Client: The target is a DUF3237 domain-containing protein from Hyphomicrobiales: MTAPTVPTLEKVMTMEATIDPPQQVGADLSIFNVPDGTITGDGFSAKIIAPSADWARPVSDNVLGLDVRLSAQTEAEHYLYFTYFGRVVITENVAGKMAGGEEVHGSEMYFTTNPIVKTNDPALAWMNDTIFVGKMQRTTSASTTSQGHLVYDVYKVV

The starting binder is a nanobody: EVQLVESGGGLVQPGGSLRLSCAASGRLSRFLYVAWYRQAPGKGRELVAGIMRSGSTNYADSVKGRFTISRDNAKNTLYLQMNSLRPEDTAVYYCVALSRGDFDDDDPYAPFKSYWGQGTLVTVSS

Predicted starting complex, target first:
Amino acid sequence: MTAPTVPTLEKVMTMEATIDPPQQVGADLSIFNVPDGTITGDGFSAKIIAPSADWARPVSDNVLGLDVRLSAQTEAEHYLYFTYFGRVVITENVAGKMAGGEEVHGSEMYFTTNPIVKTNDPALAWMNDTIFVGKMQRTTSASTTSQGHLVYDVYKVV
Amino acid sequence: EVQLVESGGGLVQPGGSLRLSCAASGRLSRFLYVAWYRQAPGKGRELVAGIMRSGSTNYADSVKGRFTISRDNAKNTLYLQMNSLRPEDTAVYYCVALSRGDFDDDDPYAPFKSYWGQGTLVTVSS
């Protein structure tokens, strides 16, 4: 009997995004437009383009559910399209930073996503066949700015 | 609109005690997290202590063992018991509340939005 295969993670790209103040549609839906940002990886860069947004819904008292659709165009003028869900867990230490408008780092907060990528870029065709995990590197709470800021790492599952 | 009103500040000698209170206009239980921040003259704001709706608390290292946060949901009041006060505790103390992200009729808008009181001055001086 062989040892079970353990999946590992390999970082393949980083996203840096500006987040607009939410459109509060109701208690159960906040829409965060993403008007600008960049995606960088080995051998490519892309700009975030419209439409790109997060249809965020609370999961529970201290957990926000992400539902993101995000479009980008590479320097080669091909397209990347990300769809993902996520979970953002607000512990007491994170809540303190959010209440005070402080930047939160990925080591302090569970902020994890499951991206699926679609692309017509031939050099990035491997993304179409790959399962990803996203993890927040750092973010600034909406309570301190009119726009938020998010740096977000994307890993492929190997 | 959420309103938070602090009271209980004043002048106290080093080693003394004070209890701060924060009255909320709505039900205190509607917030995910309620906290005390302080701002000393010429300094930035810093977290002092906070308490989650679940009861979990966090404290700044500088106040651990001396300050105790508590809340009374029936009275809609947040408290900060401050013991063994030091001159470096001199600051304006603010009550802060973070709204919840769940479905609740009491605050249906802006999940995880913070609300601030006007502050109460604490002076620790001989």
């Amino acid at each position: 009997m062989t040892a079970p295969t353990v999946p590992t993670l390999e970082k393949v790209m980083t996203m840096e995004a500006t987040i607009d103040p939410p459109q509060q549609v109701g208690a159960d839906l906040s829409i965060f437009n993403v008007p600008d940002g960049t995606i960088t990886g080995d051998g490519f860069s892309a700009k975030i383009i419209a439409p790109s947004a997060d249809w965020a819904r609370p999961v529970s008292d201290n957990v926000l559910g992400l539902d993101v659709r995000l479009s980008a165009q590479t320097e080669a003028e091909h397209y990347l399209y990300f769809t993902y869900f996520g979970r953002v867990v607000i512990t007491e230490n994170v809540a303190g930073k959010m209440a005070g408008g402080e930047e939160v780092h990925g080591s302090e907060m569970y902020f994890t996503t499951n991206p699926i990528v679609k692309t017509n870029d031939p050099a990035l065709a491997w993304m179409n066949d790959t399962i990803f995990v996203g993890k927040m590197q750092r973010t600034t709470s909406a309570s301190t700015t009119s726009q938020g800021h998010l740096v977000y790492d994307v890993y492929k599952v190997v | 609109e959420v309103q938070l009103v602090e009271s209980g500040g004043g002048l106290v000698q080093p080693g003394g005690s004070l209890r701060l209170s924060c009255a909320a206009s709505g039900r205190l239980s509607r917030f995910l997290y309620v906290a005390w921040y302080r701002q000393a003259p010429g300094k930035g704001r810093e977290l002092v202590a906070g308490i989650m709706r679940s009861g979990s608390t966090n404290y700044a290292d500088s106040v651990k063992g001396r300050f105790t946060i508590s809340r009374d949901n029936a009275k809609n009041t947040l408290y900060l018991q401050m013991n063994s006060l030091r001159p470096e505790d001199t600051a304006v103390y603010y009550c802060v509340a973070l709204s919840r992200g769940d479905f609740d009729d009491d605050d249906p808008y802006a999940p995880f939005k913070s609300y601030w009181g006007q502050g109460t001055l604490v002076t620790v001086s001989s």

Where does it sit?

Consultant: Every structure and outcome here is a computed prediction, untested by experiment. The nanobody covers the target's helix from E92 to G100, with neighboring I90, and the strands and turn from P58 to L64. Numbering runs sequentially along each chain, not by an antibody scheme. Binder residues Y33, Y37, M52, N58 and L98 meet the helix, while CDR3 reaches toward target D61 and L64. Each round modifies the parent, the best design so far.

Client: What does R100W/P108Y do?

Consultant: It ranks better and becomes the parent. In CDR3, R100 touches only target D61, whereas W100 lies against P58, D61, N62, V63, L64 and I90. Binder R53 trades its salt bridge with D61 for a hydrogen bond to that residue's backbone. Position 108 makes no lasting contact either way, so covering a partly nonpolar patch with a ring is the likely explanation, though the mutations are not separated.

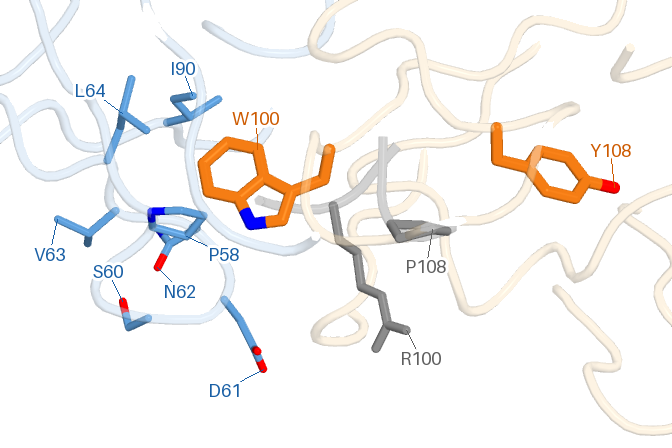
R100W/P108Y near target P58, D61, L64 and I90, with old side chains gray, new ones orange and target residues blue. Here and below, any dashes link polar atoms that lie close in one sampled model; the description keeps to bonds found in a majority of the models.

Client: How about M52W/W100Q?

Consultant: The modelled interaction gets much weaker. In the parent, M52 of CDR2 rests on target T91 and E92, and W100 covers the patch around L64. The variant cannot be placed reliably, so its contacts are unknown. Tryptophan may crowd the start of the helix, and glutamine offers little nonpolar surface.

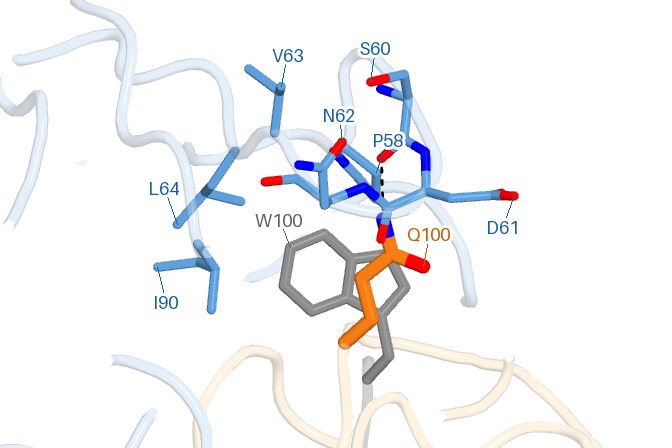
W100Q beside target P58, D61, L64 and I90.

Client: And Y33N/D102I?

Consultant: That ranks far worse. Y33 in CDR1 lies along target E92, A95, G96 and A99, but the shorter asparagine reaches only A95. Binder R53 and N58 also lose their hydrogen bonds to the target backbone. Position 102 only grazes the target before and after, which suggests that lost helix coverage matters more.

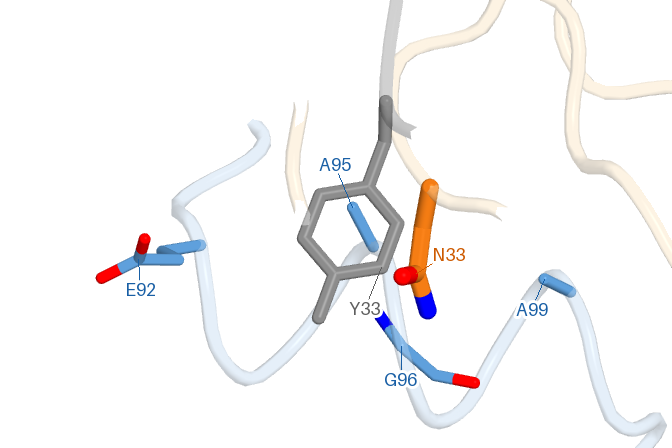
Y33N with target E92, A95, G96 and A99.

Client: What happens with Y108P/P111M?

Consultant: The pair is computed to be favorable and is carried forward with W100. Position 108 returns to proline, still without steady contact. In CDR3, P111 rests on target P22, while methionine brushes P22, Q24, S30, L64 and T144. Binder Y33 loses contact with A99. A flexible side chain may suit this edge of the site, but such light contacts do not clearly explain the gain.

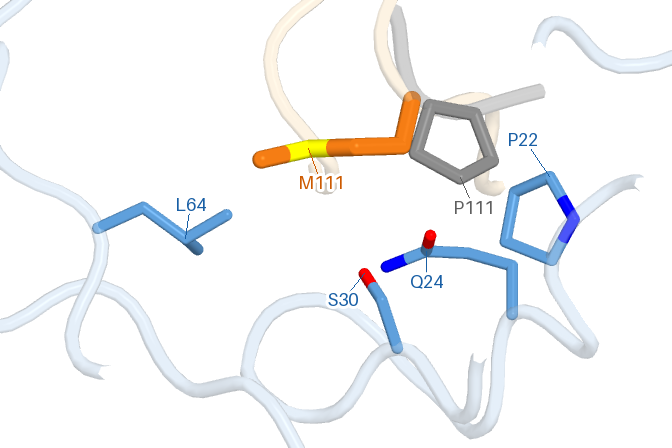
P111M among target P22, Q24, S30 and L64.

Client: What about D102S/M111I?

Consultant: It is much less likely to bind, by the model. The nanobody shifts, with I111 settling against target I19 and S102 skimming P22, where D102 skimmed A27. Binder R53 and W100 both lose their hydrogen bonds to the D61 backbone. Branched isoleucine may fit poorly where methionine lies, although either mutation could move the loop.

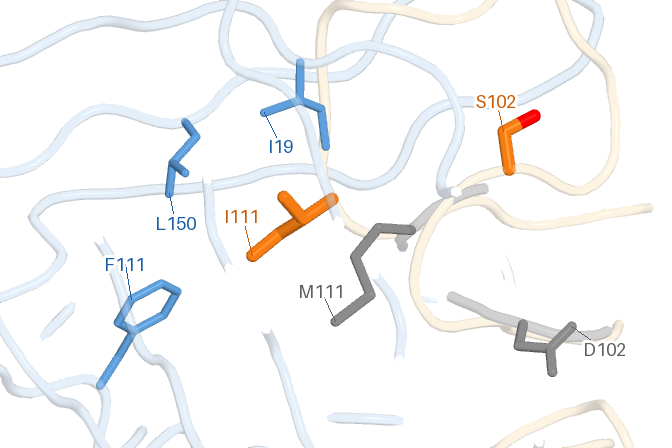
D102S/M111I with target I19, F111 and L150, the old binder superimposed on the new pose.

Client: How does Y33L/S56T fare?

Consultant: It ranks far below the parent, and no dependable placement emerges. The parent's Y33 covers target E92, A95 and G96, whereas S56 in CDR2 hardly reaches E92. Small alanine and glycine leave a flat stretch of helix, which plausibly suits a ring better than branched leucine.

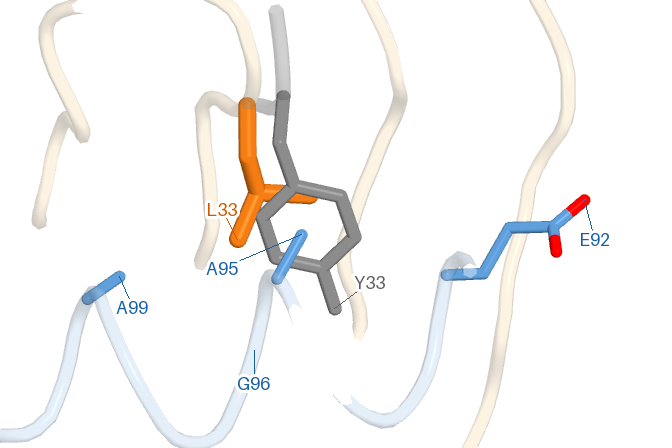
Y33L beside target E92, A95, G96 and A99.

Client: And W100R/Y109L?

Consultant: This is computed to be strongly unfavorable. R100 keeps contact with target P58 and hydrogen-bonds to the S60 and D61 backbones, but gives up tryptophan's packing from D61 to L64 and on I90. Also in CDR3, Y109 rests on target Q24 and G26, while leucine merely grazes P22. Binder R53 regains its salt bridge with D61, so added polar contacts apparently cannot replace the lost packing.

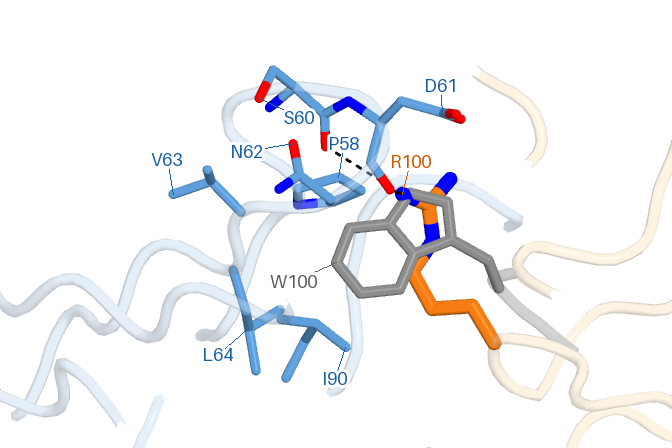
W100R near target P58, S60, D61 and L64.

Client: What comes of M52R/W100H?

Consultant: Binding becomes much less likely, by the model, with no trustworthy pose to inspect. Arginine might seem a match for target E92, but it replaces a methionine that packs against T91 and E92. Histidine is smaller and more polar than tryptophan and may cover the L64 patch poorly. Either could be responsible.

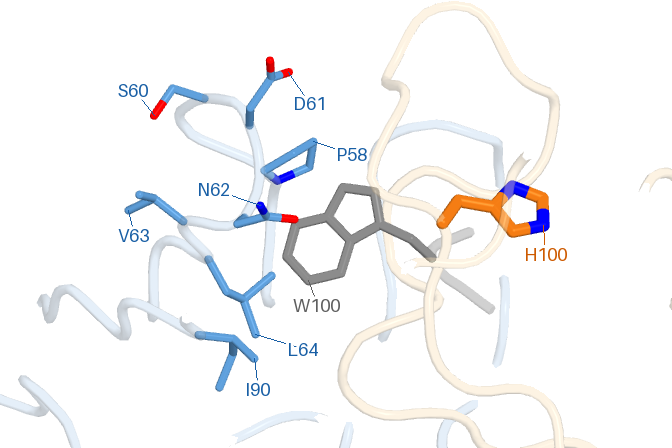
W100H with target P58, D61, L64 and I90.

Client: What about Y33W/M52G?

Consultant: It ranks much worse, and the binder's position is uncertain. Y33 and M52 both lean on target E92 in the parent. Glycine removes one side chain and loosens the backbone, while tryptophan enlarges the other, which may spoil their joint fit against the helix.

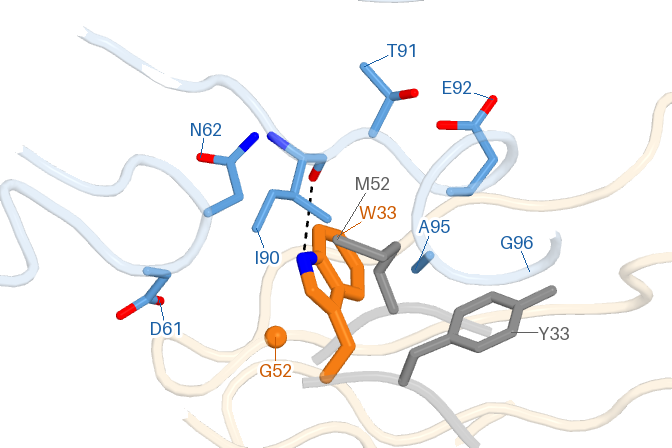
Y33W/M52G near target T91, E92, A95 and G96.

Client: And L32R/N58D?

Consultant: The modelled interaction weakens sharply. L32 in CDR1 contacts target N62 and I90; arginine instead forms a salt bridge with D61, as does binder R53, while W100 loses its packing against P58 and D61. In CDR2, N58 hydrogen-bonds to target N93 and the E92 backbone, but aspartate only brushes them. It lacks asparagine's hydrogen bond donor and brings negative charge near E92, which may add to the cost.

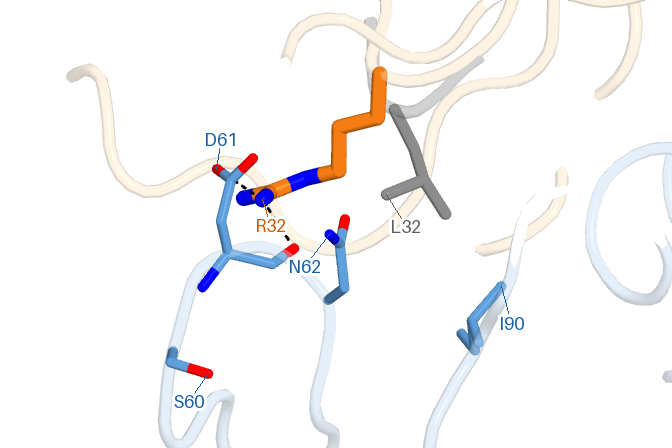
L32R beside target S60, D61, N62 and I90.

Client: How does W100F/F103V fare?

Consultant: The modelled interaction gets stronger, and this becomes the parent, retaining M111. F100 covers the same target residues as tryptophan, including P58, L64 and I90, without its hydrogen bond to the D61 backbone. That bond therefore seems dispensable when a nonpolar ring fills the patch. CDR3 position 103 has no persistent contact before or after, so the contacts leave the improvement unexplained.

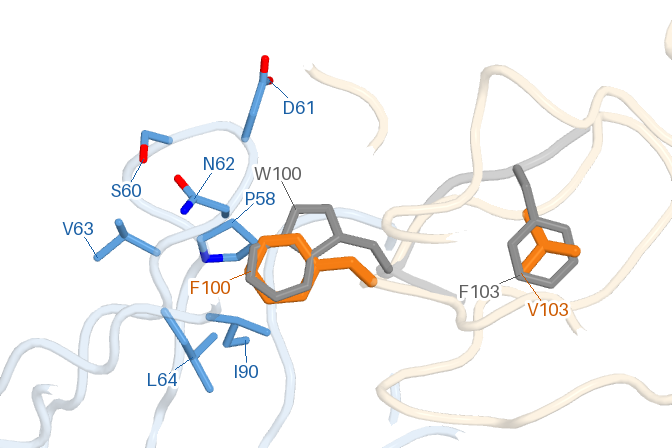
W100F/F103V with target P58, D61, L64 and I90.

Client: What does F100L/F112S do?

Consultant: It is computed to be highly unfavorable. Of the ring's target contacts, L100 keeps only I90. F112 in CDR3 sits against target L64, I90, M98 and S143, whereas serine just skims M98, S141 and A142. Binder Y109 also leaves Q24 and G26. The phenylalanines share L64 and I90, so removing both probably hollows out the interface's hydrophobic center.

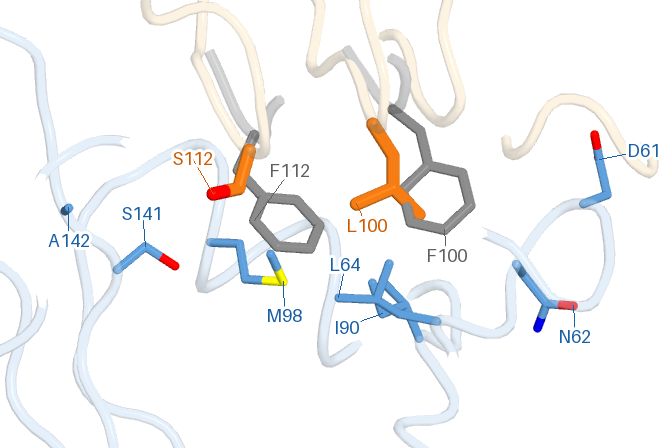
F100L/F112S among target D61, L64, I90 and M98.

Client: How about A110E/M111I?

Consultant: That ranks worse. In this parent, A110 of CDR3 rests on target T144, and M111 hydrogen-bonds to T144 through its backbone. After the mutations, E110 only grazes Q24, and I111 lies against P22, Q24 and L64. Binder F112 and K113 lose S143 and T145, respectively. The new packing seems a poor exchange for the hold on that target loop.

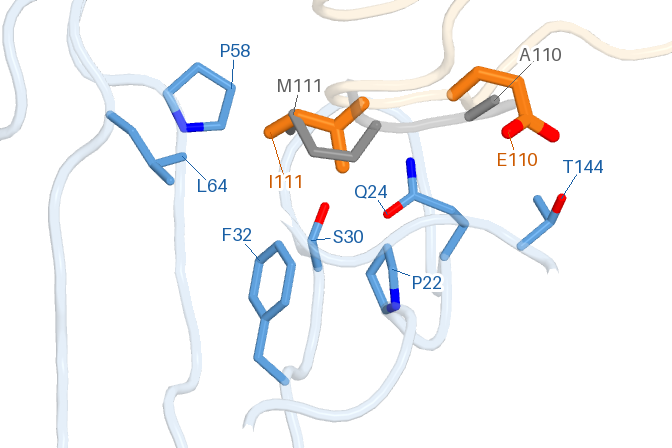
A110E/M111I near target P22, Q24, L64 and T144.

Client: And Y33W/M111L?

Consultant: By the model, this variant is far less likely to bind. W33 keeps tyrosine's helix contacts and adds target A99, yet binder Y37 and N58 lose their hydrogen bonds to the G100 and E92 backbones. L111 exchanges the T144 bonds for a backbone hydrogen bond to Q24 and contact with S30. The larger ring may displace its neighbors, or leucine may redirect CDR3.

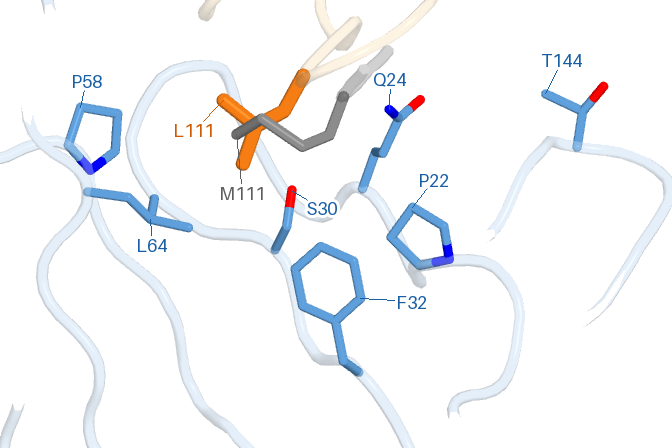
M111L with target Q24, S30 and T144.

Client: What happens with Y33R/G101Y?

Consultant: It ranks far worse, with no reliable arrangement of the complex. Arginine replaces the ring on target E92, A95 and G96 with a flexible, charged chain. G101 in CDR3 lightly touches Q24 and A27, and tyrosine there might crowd them or restrict the loop.

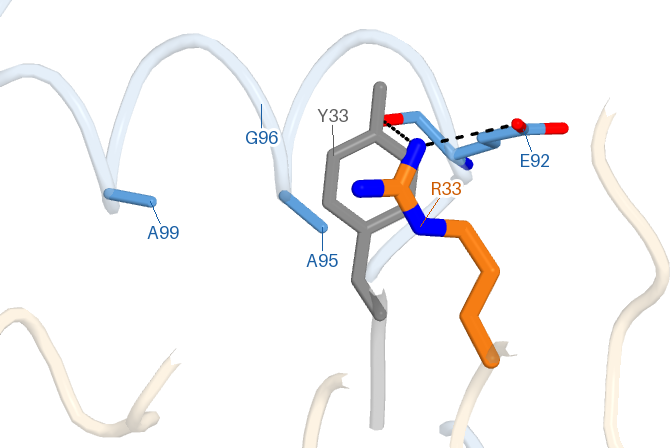
Y33R beside target E92, A95, G96 and A99.

Client: Which design is best overall?

Consultant: The one from the W100F/F103V round, which differs from the start by R100F/F103V/P111M. It ranks far better than the start, and its interface is predicted with confidence. Its sequence is: EVQLVESGGGLVQPGGSLRLSCAASGRLSRFLYVAWYRQAPGKGRELVAGIMRSGSTNYADSVKGRFTISRDNAKNTLYLQMNSLRPEDTAVYYCVALSFGDVDDDDPYAMFKSYWGQGTLVTVSS

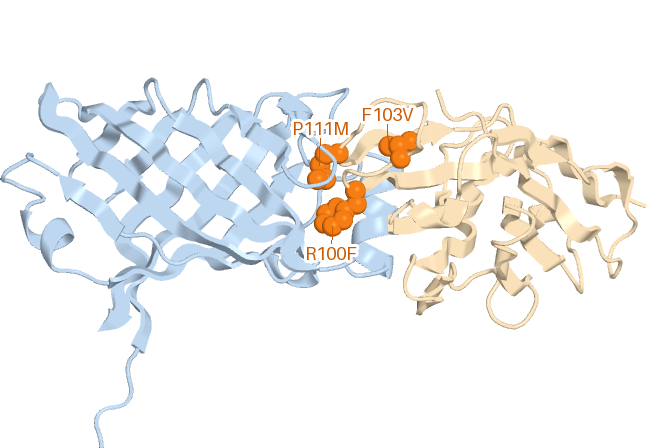
The whole final complex, target pale blue and binder pale orange, with side chains that differ from the start as orange spheres.

Client: So what does this target want from a binder?

Consultant: The predictions favor a large nonpolar ring at binder position 100, phenylalanine or tryptophan, working with F112 and L32 around target L64 and I90. Along the helix, they favor Y33, nonpolar M52 and L98, and hydrogen bonds from framework Y37, N58 and S114 to the target backbone. At the edges, they favor aromatic Y109 near target Q24, with small A110 and unbranched M111 beside T144.

They disfavor variants that replace Y33 or M52, put arginine, glutamine, histidine or leucine at 100, place isoleucine or leucine at 111, or add charge at 32 and 58. Because mutations come in pairs, each preference is an inference. Overall, the predictions favor broad packing and intact backbone hydrogen bonds over a salt bridge to target D61.